The starting design is an antibody Fv modelled against an XRE-family DNA-binding transcriptional regulator from Bacillota. It sits on a largely helical face of the target, with both chains contributing.

Target sequence: MEKNEIKVTYSPLWKLLIDRKMAKSELRSKTHIAASTFTKMNNDQMVSMDVIARICDELQCTFDDVVQIEKESEEGAEA

Starting design: VH: QVQLKESGPGILQPSQTLSLTCSFSGFSDEDYAILMSWIRQPSGKGLEWLAHILDEYFIHYNPSLKSRLKISKDTSNNQVFLKITSVDTADTATYYCVQEIFEYWGQGTSVTVSS VL: DIVLTQSPGSLAVSLGQRATISCRASESYLDGRILEIHWYQQKPGQPPKLLIYRNSNLESGIPDRFSGSGSRTDFTLTINPVEADDVATYYCQQSGRYSWTFGAGTKLEIK

This is the structural model for those sequences.
């Protein structure tokens, strides 16, 4: 077993918040997500699926709007 | 207080590579991510979005220009760069950098591609 | 690829009257999202200034005589009443997941 650290990025979410003129703290308040969980997201660490689902419900968006695997973020529009 | 300033070569010749720098400062509010865009405007004409960058995994380009564009970011020096290869006179414009809270535009840098 | 079509290309309006600028999108969705429009004012020699975001939200510091309306593919910027300071070019813009598109602009003049 050499490796296989799967990494994620929440850059889609941060872009969506920019589009909505919504602060990260505003999203946290509306979703009732703990500050420590947002710290994990700011550091591109995995969080539970129910955290992601609550964000999607608040923003009326999909999982793809919130998180992606770190591989093809700059080329996601081509596929 | 957010400040944005573009710099560029002023004048180039056709076929050269245009290199633009945006220096930014004043980001004391970590409540927003810093997404930077380049937009250009030929004299007397409309606005054209070129590219944006959030980080190394979130970069997108105007599809009609993608093959000629390269955007990059130097976080330690608070700079964003844009390169446009193989320029011609159609690339003559004012180039703006924009932070995507939509209130912060640079003053623009004029670029002329002369024959 | 979203095309934004502004009309009219130019508009002359008497002081104190209403100006209406249209922006029509070629599609009502982009990248799985309902399309949203922003409006900018640009005076000669200056960068654009945001007026309206997400169809109808007035940007802080912008007078409430500017308003935005519309949905799906048809969007409108209204200036009422028009004042002398409103002589400028107005752009609509959409921001999708991965790209931005601008309209060609509408020039407002006082007649």
């Amino acid at each position: 077993m050499e490796k296989n650290e799967i990494k994620v990025t929440y850059s889609p979410l941060w872009k969506l918040l920019i589009d909505r003129k919504m602060a990260k703290s505003e999203l946290r308040s509306k979703t009732h997500i703990a500050a420590s969980t947002f710290t994990k997201m700011n550091n591109d660490q995995m969080v539970s699926m129910d955290v992601i689902a609550r964000i999607c419900d608040e923003l009326q968006c999909t999982f793809d709007d919130v998180v992606q695997i770190e591989k093809e973020s700059e080329e996601g529009a081509e596929a | 207080q957010v400040q944005l300033k573009e710099s560029g070569p002023g004048i180039l010749q056709p076929s050269q590579t245009l290199s633009l720098t945006c220096s930014f400062s004043g980001f004391s509010d970590e409540d927003y991510a810093i997404l930077m865009s380049w937009i250009r405007q030929p004299s007397g004409k409309g606005l054209e979005w070129l590219a944006h960058i959030l980080d190394e995994y979130f970069i997108h380009y105007n599809p009609s220009l993608k093959s000629r564009l390269k955007i990059s970011k130097d976080t330690s020096n608070n700079q964003v760069f844009l390169k446009i290869t193989s320029v011609d006179t159609a690339d003559t414009a004012t180039y703006y950098c924009v932070q995507e809270i939509f209130e912060y535009w640079g003053q623009g840098t004029s670029v002329t591609v002369s024959s | 690829d979203i095309v934004l079509t502004q009309s009219p290309g130019s508009l002359a309006v008497s002081l104190g009257q209403r100006a209406t600028i249209s922006c029509r999108a070629s599609e009502s969705y982009l990248d799985g999202r309902i399309l949203e429009i922003h409006w900018y004012q640009q005076k000669p020699g200056q960068p654009p200034k945001l007026l309206i975001y997400r169809n109808s939200n007035l940007e802080s510091g912008i007078p409430d005589r500017f308003s935005g309306s519309g949905s799906r593919t048809d969007f409108t910027l209204t200036i009422n009443p028009v004042e002398a300071d409103d002589v400028a070019t107005y752009y609509c813009q959409q921001s999708g997941r991965y790209s931005w598109t601008f309209g060609a602009g509408t020039k407002l003049e006082i007649k």

All structures and outcomes here are predictions, and no experiment supports them. Residues are numbered sequentially along each chain, not by an antibody scheme.

In CDR-H1, heavy D31 and Y32 lie along target M22 to S25, while heavy A33 and L35 meet target W14 and K15. CDR-H2 gathers around target S11 and reaches E70. In CDR-H3, heavy E100 sits near target D19. The light chain supplies salt bridges: light R33 to target D19 and D65, light R97 to target D65, and light E59 to target K21. Each trial is compared with the reference, the best design so far, which is initially the starting design.

Trial 1 makes the edit heavy A33->F, which is predicted to weaken binding. The CDR-H1 alanine rests against target W14, and phenylalanine extends to target I18 and K24 as well. However, neighbouring heavy Y32 loses contact with target M22, suggesting that the ring fits only by disturbing the loop. Alanine stays.

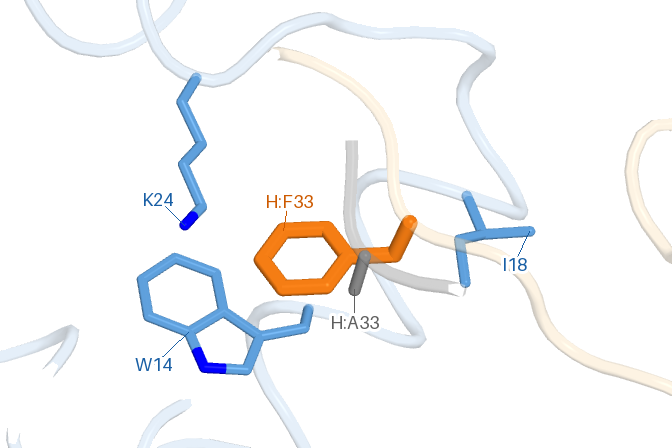
Heavy A33->F beside target W14, I18 and K24, with the old side chain in gray, the new one in orange and target residues in blue. In every panel, a dashed line is a polar contact in that particular model; the text follows the consensus of the predictions, so the two can differ.

In trial 2, heavy Y57->L is predicted to be tolerated, with no real gain. Tyrosine and leucine both lie against target E70 from CDR-H2, so this contact seems not to need an aromatic ring. The reference is unchanged.

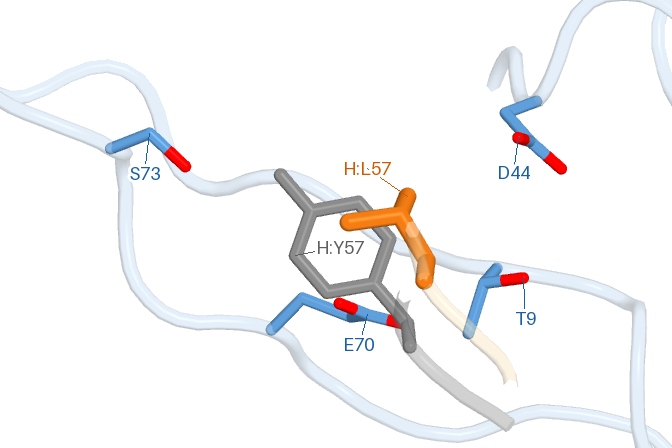
Heavy Y57->L with target T9, D44, E70 and S73.

Trial 3 combines heavy L35->Q with light Y53->L, giving a poorer predicted binder. The CDR-H1 glutamine still touches target K15, the framework leucine still touches target K21, and heavy E100 gains a salt bridge to target K15. These contacts do not explain the decline. Placing a polar amide where leucine packed may be costly, but the effects of the two edits cannot be separated. Neither is kept.

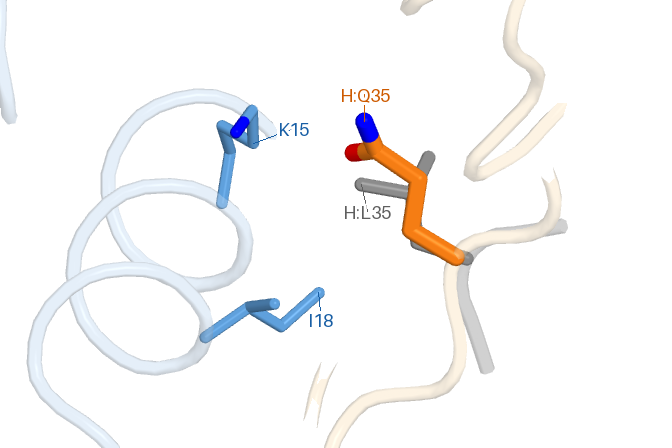
Heavy L35->Q with target K15 and I18.

Trial 4 introduces light R97->Y, and predicted binding is about the same. The CDR-L3 arginine forms a salt bridge with target D65, whereas tyrosine leans on target P12 and K15. Elsewhere, light R33 loses its bridge to target D19 and heavy E100 gains one to target K15. The new interactions plausibly offset the lost ones. The reference retains arginine.

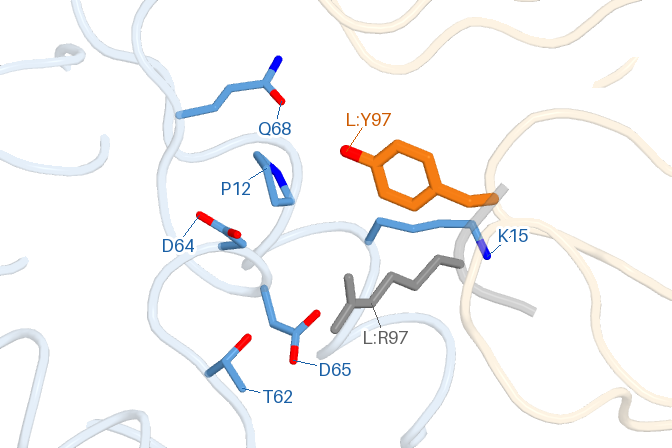
Light R97->Y among target residues including P12, K15, D64 and D65.

The edit in trial 5, heavy F58->W, is predicted to strengthen binding. Phenylalanine in CDR-H2 covers target S11 and K15, and tryptophan keeps both while adding target P12. Proline rings and the hydrocarbon stem of lysine are good partners for an aromatic face, so the broader indole probably covers this part of the helix more fully. This design becomes the reference.

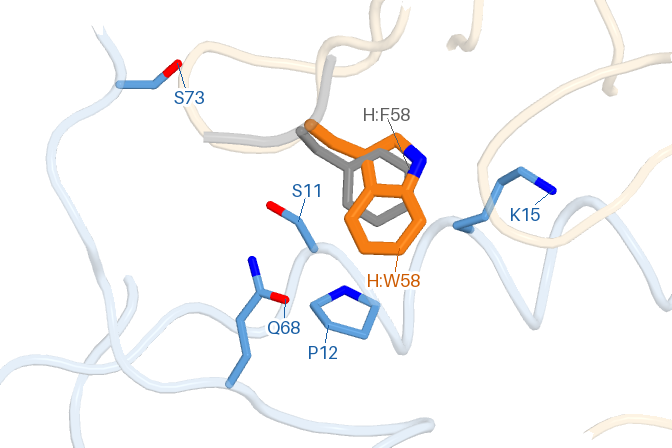
Heavy F58->W with target residues including S11, P12 and K15.

Trial 6 pairs heavy E30->D with light W100->T, and the result is superior by the score. Either acid at heavy 30, in CDR-H1, only grazes target K24, and neither residue at light 100, in CDR-L3, has a lasting contact with the target. The gains appear elsewhere: heavy D31 adds a hydrogen bond to the backbone of target K24, and heavy E103 forms a salt bridge with target K21. An indirect adjustment of the loops is a reasonable inference, though neither edit can be credited alone. Both are carried forward.

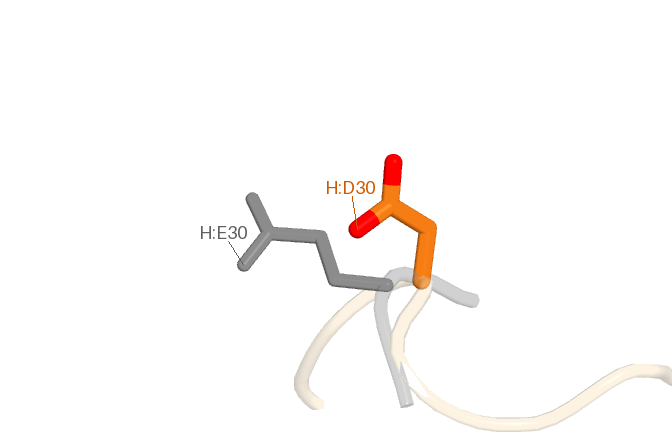
Heavy E30->D, with no target residue near enough to be drawn.

In trial 7, heavy D55->E leaves predicted binding essentially level. The CDR-H2 aspartate hydrogen-bonds to target S11, while the longer glutamate finds no stable partner. Heavy Y57 also lets go of target T9 and E70, and light R33 and R54 come near the like-charged target R20. Although heavy D31 gains contact with target A23, the changes look mostly unfavorable and do not account for the even result. Aspartate is retained.

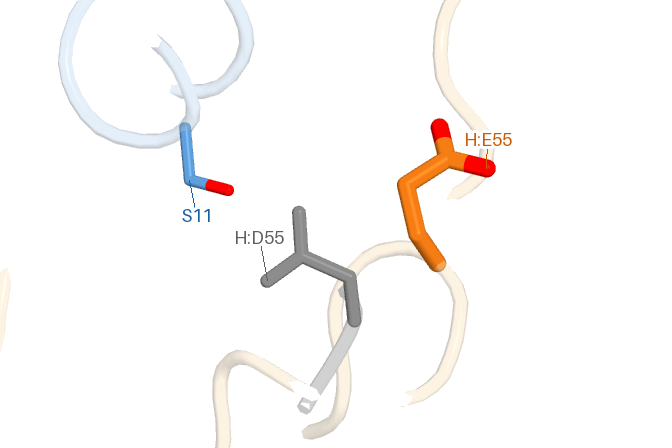
Heavy D55->E beside target S11.

Trial 8 tests light R97->L, which is predicted to be damaging. In the current reference, the arginine bridges to target D65 and hydrogen-bonds to the backbone of target D64. Leucine gives up both and merely brushes target K15. Heavy D31 also loses a hydrogen bond to target K24, and new contacts from heavy L54 and E100 apparently do not compensate. Compare trial 4: tyrosine offers packing in exchange for the salt bridge, whereas leucine offers almost none, which may explain the difference. The edit is dropped.

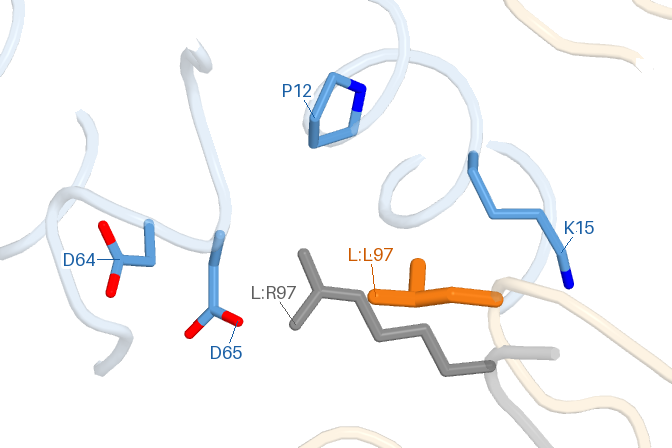
Light R97->L with target P12, K15, D64 and D65.

With light E59->A in trial 9, predicted binding hardly changes. The CDR-L2 glutamate pairs with target K21, and alanine removes that bridge without replacing it. Heavy E103 has also paired with this lysine since trial 6, so the light-chain bridge may be dispensable. The reference keeps glutamate.

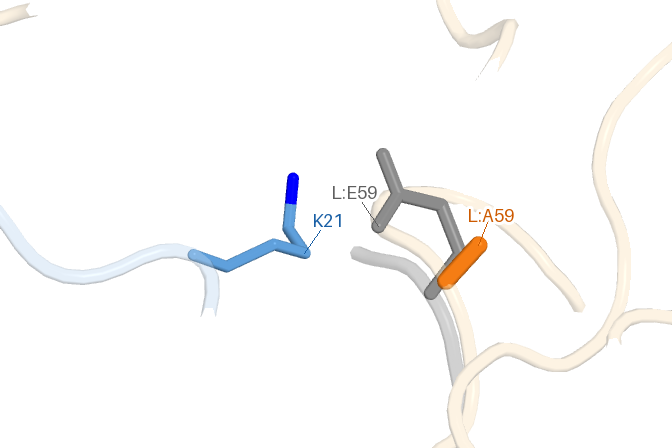
Light E59->A beside target K21.

Trial 10 makes the edit heavy Y32->W, which is predicted to be neutral. Tyrosine lies against target M22 and A23, and tryptophan reaches target K21 too, but adjacent heavy A33 loses contact with target I18. The larger ring seems to redistribute the packing of CDR-H1 without improving it, and it is not adopted.

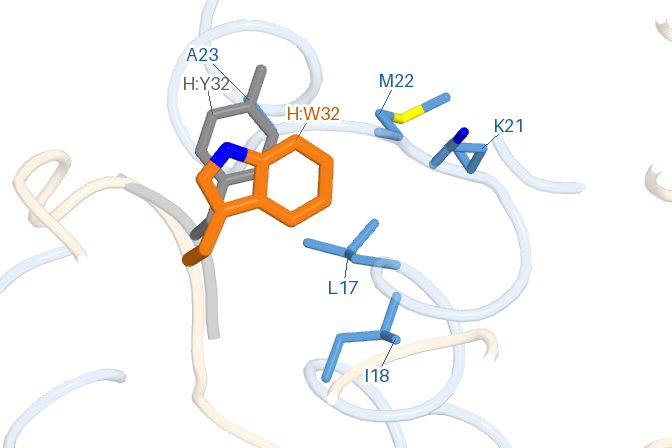
Heavy Y32->W with target L17, I18, K21, M22 and A23.

In trial 11, light R54->Y is inferior by the score. The CDR-L2 arginine rests against target R20. Tyrosine preserves that contact and adds a hydrogen bond, so the local chemistry does not explain the loss. Across the interface, heavy D31 loses a hydrogen bond to the backbone of target K24, which may signal a shift in how the Fv sits. Arginine stays.

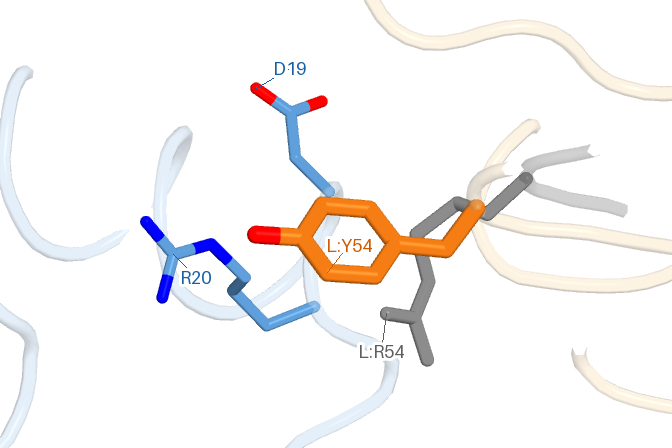
Light R54->Y beside target D19 and R20.

Trial 12 introduces heavy E100->G, and predicted binding is stronger. The CDR-H3 glutamate touches target I18 but holds its negative charge close to target D19. Glycine removes that charge and scarcely reaches target I18. Heavy Y32 now lies against target K21 and hydrogen-bonds to its backbone, and heavy L54 meets target K15. Relief of repulsion and closer seating probably outweigh the losses, which are the contact of heavy A33 with target I18 and a hydrogen bond from heavy D31 to target K24. That same bond disappears in trials 8 and 11, so its loss alone does not decide an outcome. Glycine enters the reference.

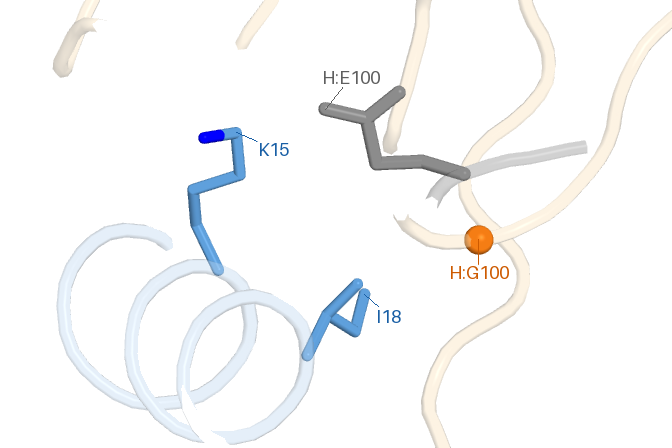
Heavy E100->G with target K15 and I18.

The edit in trial 13, light Y53->N, yields a better predicted binder. This framework position touches target K21 before and after, and heavy Y32 gains a hydrogen bond to the backbone of target M22. A compact polar side chain may let the target loop settle against CDR-H1. Leucine here is part of a poorer design in trial 3, but it comes with another edit, so we cannot tell whether size or polarity matters more. Asparagine is carried forward.

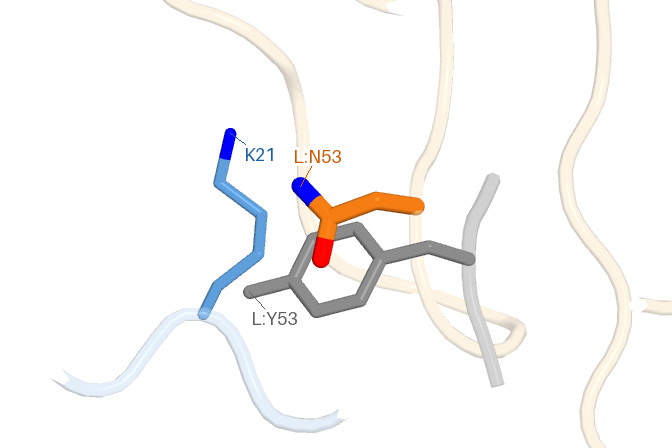
Light Y53->N beside target K21.

Trial 14 tests heavy D30->Y, which is on a par with the reference by the score. Like the acids before it, tyrosine only skims target K24. Heavy Y57 gains a backbone hydrogen bond with target Q68, without evident benefit. Heavy 30 appears too peripheral to contribute much directly, and aspartate remains.

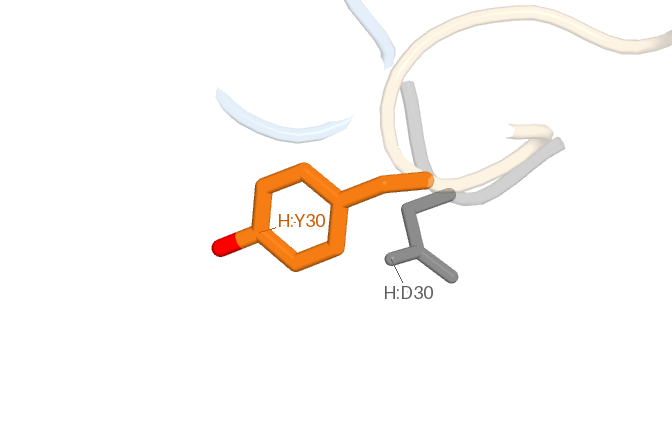
Heavy D30->Y, with no target residue within drawing distance.

Trial 15 combines heavy Y57->R with heavy I101->S, and predicted binding is weaker. In CDR-H2, arginine forms a salt bridge with target E70 but gives up tyrosine's contact with target T9. In CDR-H3, serine still touches target I18, loses target D19 and hydrogen-bonds to target K21. Meanwhile, heavy L54 and W58 both come away from target K15, and heavy Y32 loses its bond to the backbone of target M22. The new polar pairs seem not to repay those losses, though neither edit is isolated. Both are discarded.

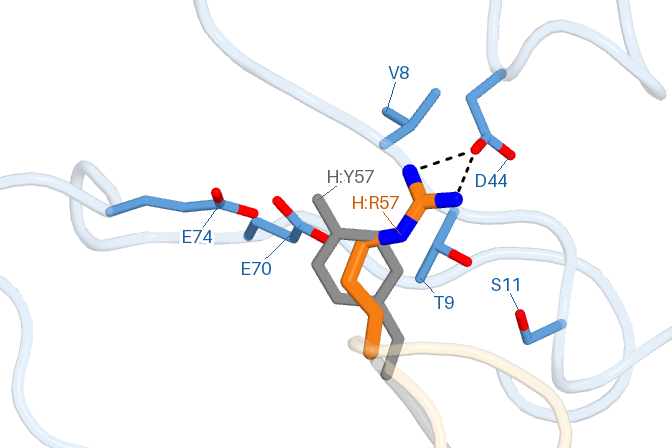
Heavy Y57->R among target residues including T9, S11 and E70.

The best design overall is the reference established in trial 13, a far better predicted binder than the start. It carries heavy E30->D, F58->W and E100->G, together with light Y53->N and W100->T.

Final design: VH: QVQLKESGPGILQPSQTLSLTCSFSGFSDDDYAILMSWIRQPSGKGLEWLAHILDEYWIHYNPSLKSRLKISKDTSNNQVFLKITSVDTADTATYYCVQGIFEYWGQGTSVTVSS VL: DIVLTQSPGSLAVSLGQRATISCRASESYLDGRILEIHWYQQKPGQPPKLLINRNSNLESGIPDRFSGSGSRTDFTLTINPVEADDVATYYCQQSGRYSTTFGAGTKLEIK

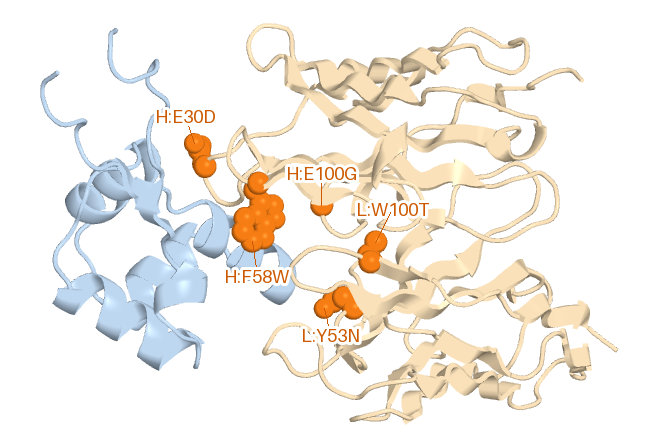
The whole final complex, with the target in pale blue, the binder in pale orange and the side chains that differ from the start as orange spheres.

Against this target, the predictions favor a binder that covers the helix from S11 to R20 and grips the backbone just beyond it. On the helix, they favor a broad aromatic at heavy 58 over target S11, P12 and K15, supported by nonpolar heavy L35, L54 and I101. Small residues are preferred at heavy 33, facing target W14, and at heavy 100, where glycine leaves no acid beside target D19. Heavy Y32 hydrogen-bonds to the backbone of target K21 to A23, and heavy D31 continues along target K24 and S25.

Around this core, the best model matches charges. Light R33 and R97 face the acidic target residues D19, D64 and D65, while heavy E103 and the apparently dispensable light E59 pair with target K21. Asparagine is favored over tyrosine at light 53, and arginine over tyrosine at light 54. The predictions argue against a bulky ring at heavy 33, an acid at heavy 100, removing the light R97 salt bridge without replacement packing, and adding polar contacts at the expense of packing around target K15.